Stepwise mutation of a minibinder against a bacterial HTH lacI-type domain-containing protein

The target was a bacterial HTH lacI-type domain-containing protein.

Target sequence: MAATIRSIAAAANVSRGTVDKVLNDRPGVSREVRERVQKIAAEMGYKPNLAGKSLALQKKPLRIGVIILDKNDPFFQDVYAGVKKAAQELKGFGMVVECCVMDHVSVPEQLRCIRELYSKNIVALVLSPLDEAVIRTELNQLAAENIKIVTCNTDIAGVERLCFIGQDLKKSGRVAGDLIGKLLPDGGNVLIITGPEKINALQERIAGFEEIIAGKYPEIKVAAILKNINDNATSYRQTREALQRLDSCNAVYITGRGIGGAGKAVRDIGAGRIKFVCFDKIPETVELIKMGIVDFTITQEPFMQGYLPLKILFDYLFLDKLPAKKQIYTRLEIRTKENIAD

Starting binder sequence: SREAVLDIVRDFLGRDTYDDMLAGRKSEEEAVEALSVLAKFIKMNARVASLGQPAYDNVFSSEEAAIALEIATELMRKVLSPEAAAEVRAKMN

Co-folded model of the target and the binder:
């Protein structure tokens, strides 16, 4: 039989109003009475009403930290839109979102954001962690203080986290490899363009690609891998150099950023003969698909990657509902010129 | 089922609050506050269900969210004046 405010009041020999104040963290009750009521409520198995919990928290809100990885990346701008939508909804339940928006992919800047948000007495942190030992250590220190960690977009091993929300990254690499294989029925040479190793998602995309190529498309060869590419100017320069140096290049696979630069190089050197697979629906990939330079882009639901972590934290903090899985994969879609607008 | 969804709604409001509202032991202002929070909860979960996120175990399916909305609307009709009910429903938009 579930305990009620009435039955707790009777057991504690106090008024219903006193029990209501205690269970909703309202003032006007001595410490001694508060502790006695709380103990009796726990012993009786009392389940607090969630509407009342929400109203009480609007006076003393719970703070959730969010770190956005790169304010200048259109993908993370869409993640931020999802965060803002969830934050708007959660405010009505007494949960306040505190955002730290990084100017660029930087370990020192992410550490600064973690420490800034920690100083605001957060109960949870959502981030796209850079895979470095110092970040791992900092996140585990927060977890040791019972701050709940949720990761999105890219993950980090060895951190006690509630869940990961994002693309099935190795599978997305396998999908990209299968697309390249189908585009090159007679085999050929592929140039891979990838970003910093500290963005673990990009390594997963390479691993998945190479797995499919080795297992299913043995006549396709990875001719070169351009590493640490994270901007269009560097991407253009190094892609153009690589395309001129290689005896032949039949396809480009880019795991991350620099898509516009790589696309320009392909257009300048070998437009129409070089197949091109990349990720995300962003202004530069939309333009390059319309120009016929990019054959496929693979999308990963950026809005949902911002929205869903906060919904999961609401369910956990308010409803005691743990996510059923520690990885929640967003929808993987292949986009061509015909469905890029969808 | 409707009974399962009703249990979730009752647990959300709290059994004492649910009973007191139906028995007229809550002021209209108190009922508006509780039902407004319930409405926001249903709206948020209906939106999550509509996003087609198959990997996430949401509180309500799309069908269950529709049932929850029906239950909440009936509670508003029983407990609130027509003017107050319209005010709470407007906040769901």
């Amino acid at each position: 039989m579930a305990a009620t405010i009435r039955s707790i009041a009777a057991a504690a020999n106090v008024s219903r109003g006193t029990v209501d104040k205690v269970l909703n963290d309202r003032p006007g009750v001595s410490r001694e009475v508060r502790e006695r009521v709380q103990k009796i409520a726990a012993e009786m198995g009392y389940k607090p009403n969630l509407a009342g919990k929400s109203l009480a928290l609007q006076k003393k809100p719970l703070r959730i930290g969010v770190i956005i990885l790169d304010k200048n990346d259109p993908f993370f701008q869409d993640v931020y839109a999802g965060v803002k939508k969830a934050a708007q909804e959660l405010k009505g339940f007494g949960m306040v979102v505190e955002c730290c928006v990084m100017d660029h992919v930087s370990v020192p800047e992410q550490l600064r954001c973690i420490r800034e948000l920690y100083s605001k007495n957060i109960v949870a942190l959502v981030l796209s962690p850079l895979d470095e030992a110092v970040i791992r250590t900092e996140l585990n220190q927060l977890a040791a203080e019972n701050i709940k960690i949720v990761t999105c977009n890219t993950d980090i091993a060895g951190v006690e986290r509630l869940c990961f929300i994002g693309q099935d990254l190795k599978k997305s690499g396998r999908v990209a490899g299968d697309l390249i294989g189908k585009l090159l029925p007679d085999g050929g040479n592929v140039l891979i363009i990838t970003g910093p190793e500290k963005i673990n998602a990009l390594q997963e995309r390479i691993a998945g690609f190479e797995e499919i190529i080795a297992g299913k498309y043995p006549e396709i060869k990875v001719a070169a891998i351009l590493k640490n590419i994270n901007d269009n100017a560097t991407s253009y320069r190094q892609t153009r150099e690589a395309l001129q140096r290689l005896d032949s290049c039949n396809a480009v696979y880019i795991t991350g950023r620099g898509i516009g630069g790589a696309g320009k190089a392909v257009r300048d050197i070998g437009a129409g003969r070089i197949k091109f697979v990349c990720f995300d629906k962003i202004p530069e990939t939309v333009e390059l698909i319309k120009m016929g330079i990019v054959d496929f882009t693979i999308t990963q639901e950026p809005f949902m990657q911002g929205y869903l972590p906060l919904k999961i934290l609401f369910d956990y903090l308010f409803l005691d509902k743990l996510p059923a899985k520690k990885q929640i994969y967003t929808r993987l879609e292949i986009r061509t010129k015909e469905n890029i607008a969808d | 089922s409707r009974e399962a969804v009703l249990d979730i709604v009752r647990d959300f409001l709290g059994r004492d609050t649910y009973d007191d509202m139906l028995a007229g032991r809550k002021s209209e202002e108190e009922a508006v506050e509780a039902l407004s929070v319930l409405a926001k909860f249903i709206k948020m979960n209906a939106r999550v269900a509509s996003l087609g996120q198959p990997a996430y175990d949401n509180v309500f399916s799309s069908e269950e969210a529709a049932i929850a909305l029906e239950i909440a609307t009936e509670l508003m009709r029983k407990v609130l004046s027509p003017e107050a009910a319209a005010e709470v429903r407007a906040k769901m938009n």

All structures and binding effects described here were computed, not measured.

Step 1. For this binder, Arg47 to Tyr was predicted to hinder binding severely. In the starting design, which served as the first reference, Arg47 on helix 3 lay against target Lys85 and Tyr307 and formed a salt bridge with target Glu89. The variant could not be placed reliably on the target, leaving no new contacts to explain the loss. It was dropped.

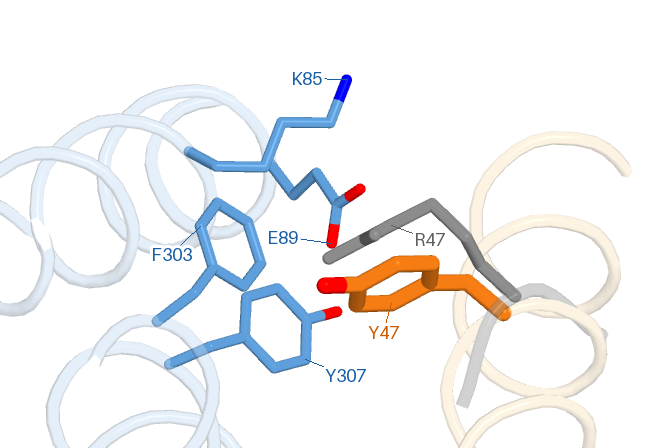
Arg47 to Tyr overlaid on the reference pose, with the old side chain gray, the new one orange, and target Lys85, Glu89, Phe303 and Tyr307 blue. Only one of the repeated predictions is pictured each time, with dashes for its possible hydrogen bonds; the text counts only contacts that most of the models share.

Step 2. Against the reference, Ala34 to His likely won on predicted binding. The helix 3 alanine had only grazed target Ala51, whereas histidine packed against both Ala51 and Leu55. The ring probably covered nonpolar surface beyond a methyl group's reach. This variant became the reference.

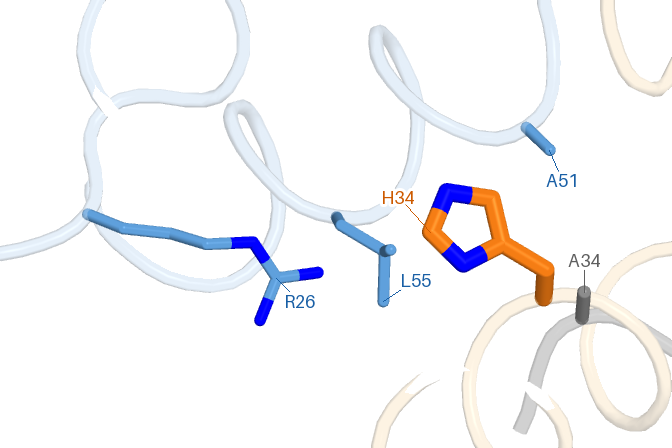
Ala34 to His beside target Arg26, Ala51 and Leu55.

Step 3. Due to Met44 to Tyr and Gly52 to Trp, the modelled interaction was undermined. On helix 3, tyrosine kept methionine's contacts with target Glu89, Phe93, Lys311 and Phe314 and added Leu90, but binder Asn45 and Tyr56 lost their hydrogen bonds to target Lys311. In the following loop, tryptophan gave up glycine's backbone hydrogen bond to target Arg331 and made little contact itself. Either bulky ring may have disturbed the fit, and neither was kept.

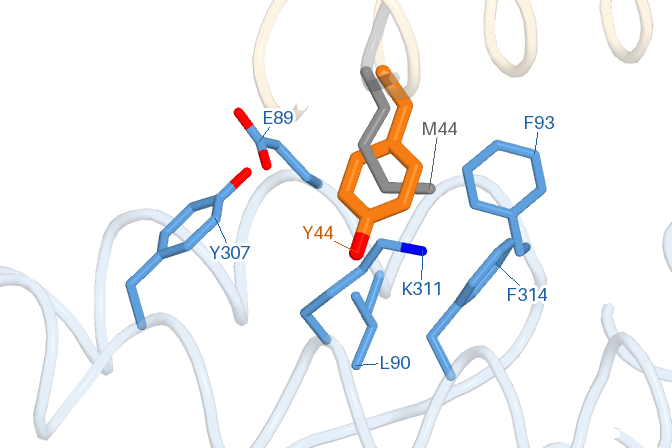
Met44 to Tyr among target Glu89, Leu90, Phe93, Lys311 and Phe314.

Step 4. For this binder, Arg47 to Lys was predicted to hinder binding. Lysine kept a positive charge near target Lys85 but lost arginine's packing there, its packing and hydrogen bond with target Tyr307, and its salt bridge to target Glu89. Charge alone apparently could not replace the broad, flat guanidinium group. The reference stood.

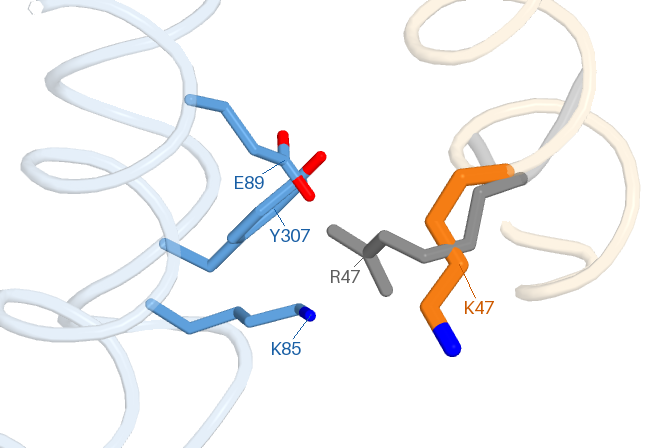
Arg47 to Lys with target Lys85, Glu89 and Tyr307.

Step 5. Against the reference, Asp16 to Ala with Phe41 to Leu likely lost heavily on predicted binding. Asp16 on helix 2 had touched target Ile5 and hydrogen-bonded to its backbone, and alanine did neither. On helix 3, leucine still met target Phe93 and Phe314 but no longer reached Leu319. The salt bridge from binder Asp20 to target Arg16 also disappeared. The cost could not be divided between the mutations, and both were discarded.

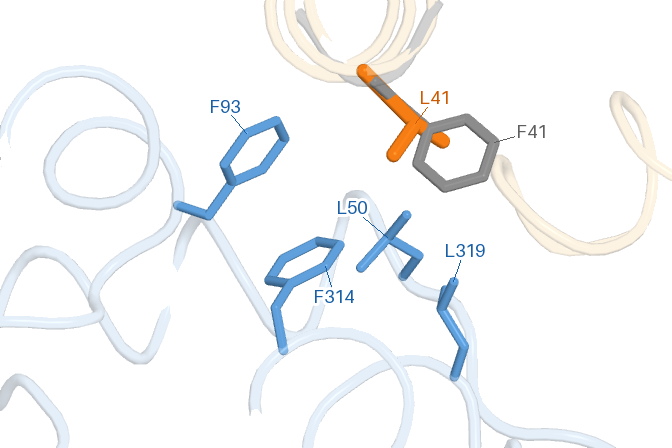
Phe41 to Leu among target Leu50, Phe93, Phe314 and Leu319.

Step 6. Due to Arg47 to Tyr and Leu69 to Lys, the computed interaction was reinforced. Tyrosine gave up the salt bridge to target Glu89 but still lay against target Lys85 and Tyr307, without placing a like charge beside the lysine. Position 69 on helix 4 had no lasting target contact before or after. The same tyrosine had fared badly in step 1, without His34 or Lys69, so its effect seemed to depend on context in a way the contacts did not explain. The pair entered the reference.

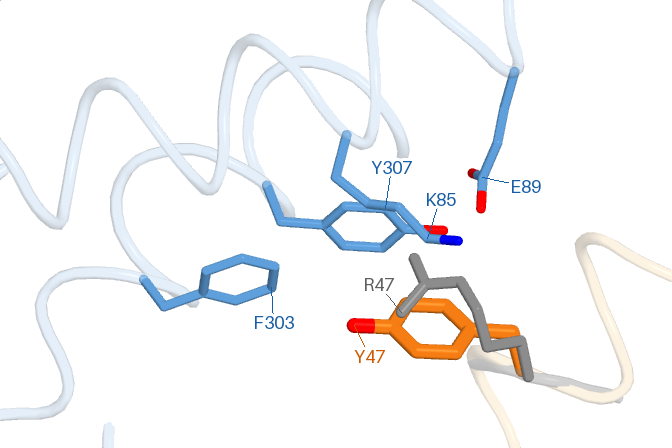
Arg47 to Tyr beside target Lys85, Glu89, Phe303 and Tyr307.

Step 7. For this binder, Lys40 to Leu with Met44 to Ile was predicted to hinder binding greatly. Both original helix 3 residues had rested on target Phe93, with Met44 also reaching target Glu89, Lys311 and Phe314. No dependable complex emerged for the variant. Long, flexible side chains may suit this surface better than branched ones, though neither mutation was tested alone. The reference was retained.

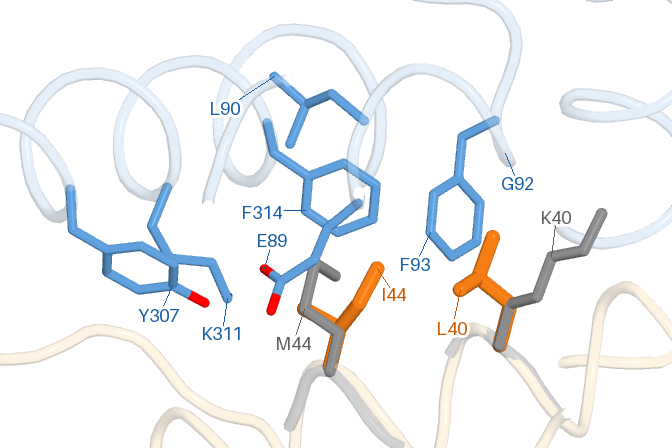
Lys40 to Leu and Met44 to Ile overlaid on the reference pose, near target Glu89, Phe93, Lys311 and Phe314.

Step 8. Against the reference, Glu33 to Tyr with Val59 to Tyr likely lost by a wide margin on predicted binding. On helix 3, Tyr33 traded a salt bridge with target Arg26 for hydrogen bonds to the backbone of target Ala51 and Leu55. Loop residue 59 went from skimming target Leu319 to packing against it and Lys321. However, binder Phe12 lost its backbone hydrogen bond and packing with target Ala51, so the new contacts may have displaced more valuable ones. The pair was rejected.

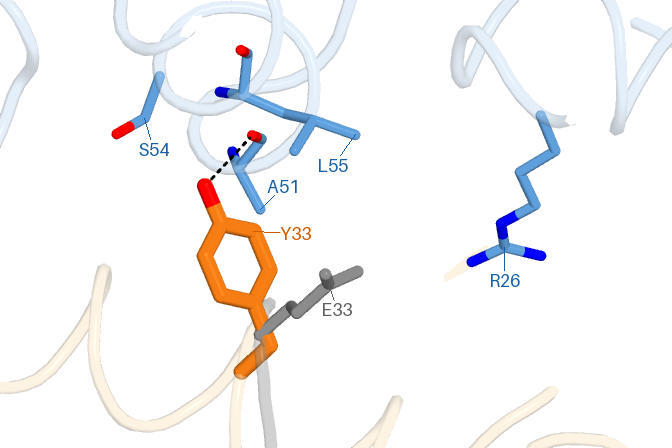
Glu33 to Tyr with target Arg26, Ala51, Ser54 and Leu55.

Step 9. Due to Phe41 to Asn, the modelled interaction was badly undermined. Phenylalanine had sat among target Phe93, Phe314 and Leu319, and the variant had no trustworthy bound arrangement. A small polar amide was probably a poor match for that hydrophobic cluster. Phe41 stayed.

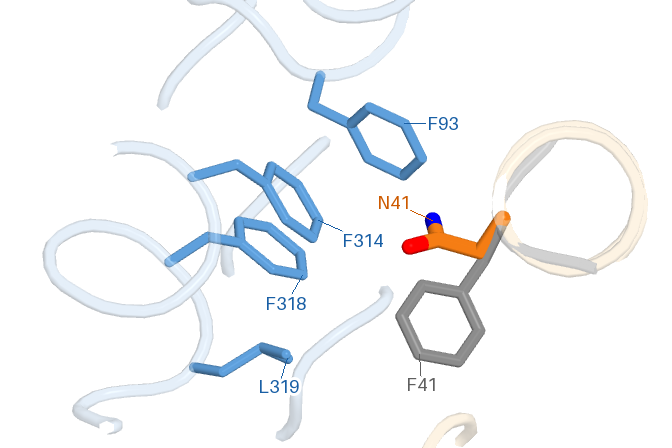
Phe41 to Asn overlaid on the reference pose, among target Phe93, Phe314, Phe318 and Leu319.

Step 10. For this binder, His34 to Tyr was predicted to be binding-neutral. In the current reference, histidine leaned on target Leu55, while tyrosine covered both Leu55 and Ala51. Either ring appeared sufficient for this patch, and His34 was kept.

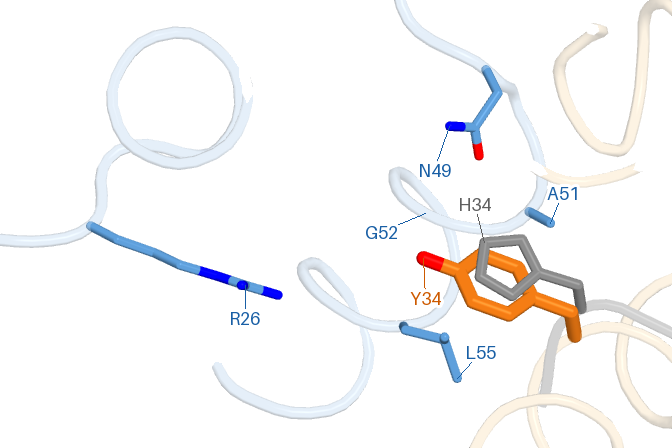
His34 to Tyr near target Asn49, Ala51, Gly52 and Leu55.

Step 11. Against the reference, Thr17 to His likely lost heavily on predicted binding. This helix 2 threonine had only brushed target Asn49, yet the variant could not be positioned with confidence. So slight a contact did not explain the loss, although the ring may have lacked room. The mutation was dropped.

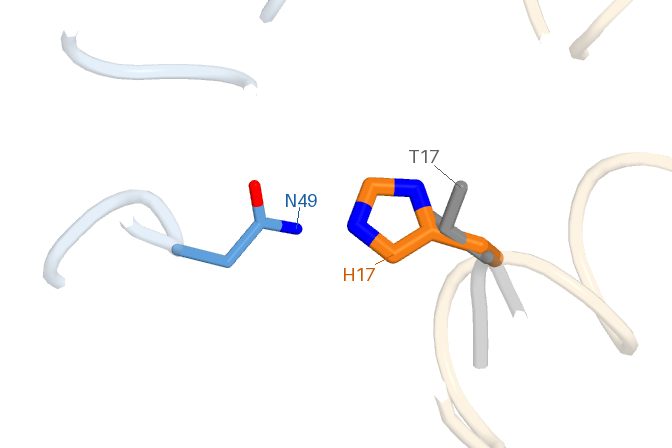
Thr17 to His overlaid on the reference pose, beside target Asn49.

Step 12. Due to Glu30 to Ser and Tyr47 to Gly, the computed interaction was undermined. On helix 3, serine lost glutamate's salt bridge to target Arg26, and glycine abandoned the packing against target Lys85 and Tyr307. Glycine also tends to destabilize helices, which may have added to the cost. Neither mutation was carried forward.

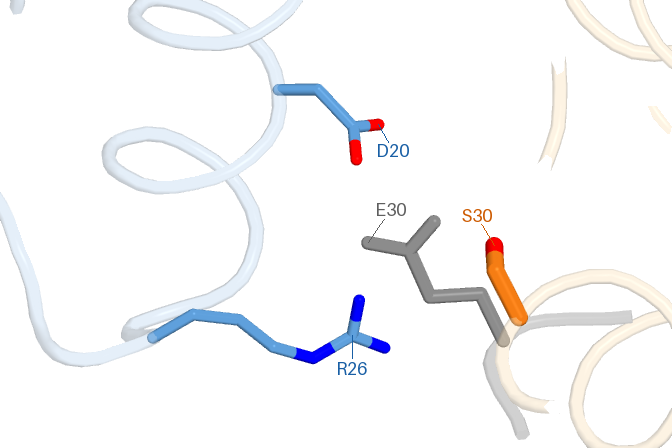
Glu30 to Ser with target Asp20 and Arg26.

Step 13. For this binder, Glu30 to Gln was predicted to be binding-neutral. Glutamate had paired with target Arg26 while sitting near the like-charged target Asp20, and glutamine made no persistent contact. Losing an attraction and a repulsion together may have evened out, which pointed tentatively to Gly47 as the larger problem in step 12. The reference was unchanged.

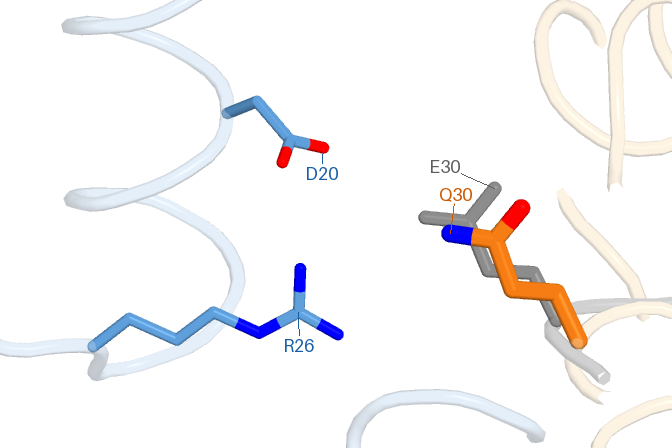
Glu30 to Gln with target Asp20 and Arg26.

Step 14. Against the reference, Glu30 to Phe with Gln53 to Met likely tied on predicted binding. Phe30 found no stable partner on the target. In the loop, Gln53 had hydrogen-bonded to target Glu301 and touched Met304, whereas methionine lay against target Leu308. The new nonpolar contact may have offset those losses. The pair was not adopted.

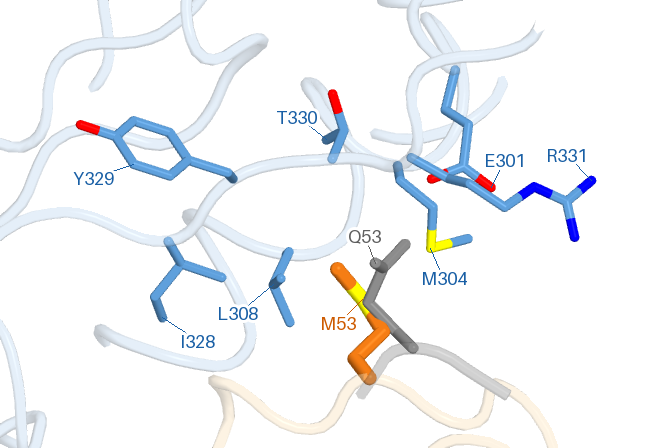
Gln53 to Met among target Glu301, Met304, Leu308 and Ile328.

Step 15. With Val59 to Phe, the modelled interaction was essentially undisturbed. The ring turned a glancing contact with target Leu319 into fuller packing, while binder Leu51 lost its contact with target Tyr307. Extra bulk at this loop position seemed to offer no net benefit, and Val59 remained.

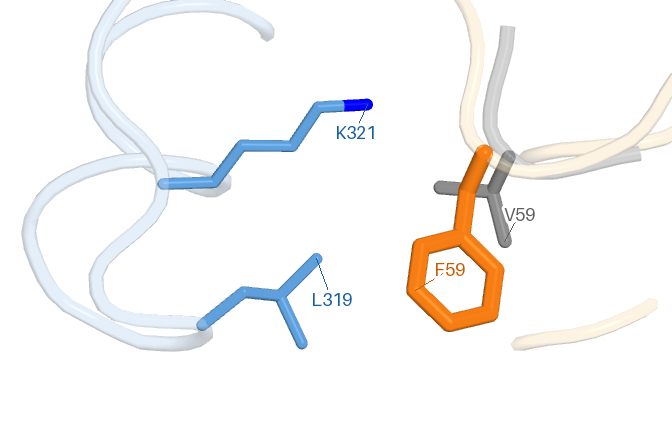
Val59 to Phe beside target Leu319 and Lys321.

Step 16. For this binder, Glu33 to Gln with Ala55 to Gly was predicted to help binding. Glutamine stayed against target Leu55 without the salt bridge to target Arg26, and loop residue 55 remained marginal, just reaching target Ile328. Elsewhere, binder Asp16 regained its hydrogen bond to the target Ile5 backbone and met target Thr4, while binder Gln53 exchanged its bond to target Glu301 for packing against Ile328. The binder may have settled slightly differently, but neither mutation could be credited alone. Both entered the reference.

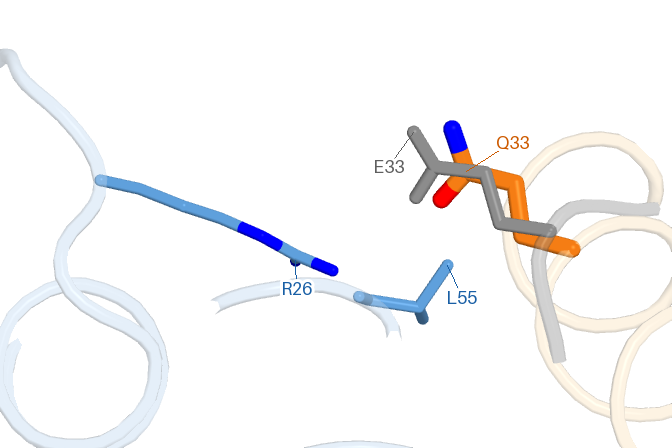
Glu33 to Gln with target Arg26 and Leu55.

Step 17. Against the reference, Asp16 to Thr likely tied on predicted binding. Threonine lost the contact with target Thr4 and the hydrogen bond to target Ile5, which it only grazed. That bond thus appeared dispensable, suggesting, without proving, that Phe41 to Leu had mattered more in step 5. Asp16 was retained.

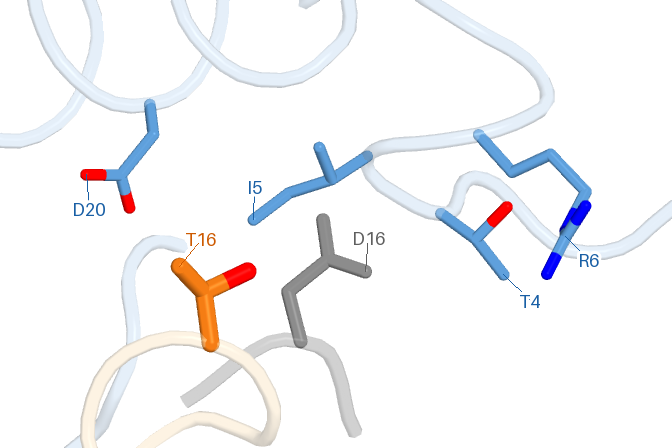
Asp16 to Thr near target Thr4, Ile5, Arg6 and Asp20.

The best design overall came from step 16 and was predicted to bind far better than the start. It carried Glu33 to Gln, Ala34 to His, Arg47 to Tyr, Ala55 to Gly and Leu69 to Lys.

Final binder sequence: SREAVLDIVRDFLGRDTYDDMLAGRKSEEEAVQHLSVLAKFIKMNAYVASLGQPGYDNVFSSEEAAIAKEIATELMRKVLSPEAAAEVRAKMN

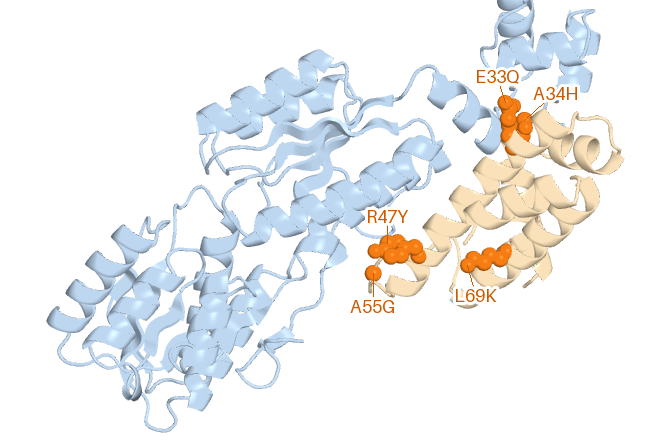
The final complex, with the target pale blue, the binder pale orange and side chains that differ from the start as orange spheres.

The predictions favored an interface centered on binder helix 3. They preferred a large aromatic at 41 against target Phe93, Phe314 and Leu319, flanked by flexible Lys40 and Met44, and a ring at 34 over target Ala51 and Leu55. At 47 they favored a broad, flat side chain against target Lys85 and Tyr307, though tyrosine did well only alongside His34 and Lys69. Unmutated binder residues completed the modelled interface: Phe12 made backbone hydrogen bonds with target Leu50 and Ala51, Asn45 and Tyr56 bonded to target Lys311, and Asp20 and Asp57 paired with target Arg16 and Lys321, respectively.

The predictions tolerated Thr16, Gln30 and Phe59 in the binder and favored Gln33 together with Gly55. They disfavored asparagine at 41, lysine at 47 and histidine at 17, as well as the pairs Leu40 with Ile44, Tyr44 with Trp52, Ala16 with Leu41, Ser30 with Gly47, and Tyr33 with Tyr59. On the whole, they rewarded preserving the central hydrophobic fit more than adding bulk or keeping every salt bridge.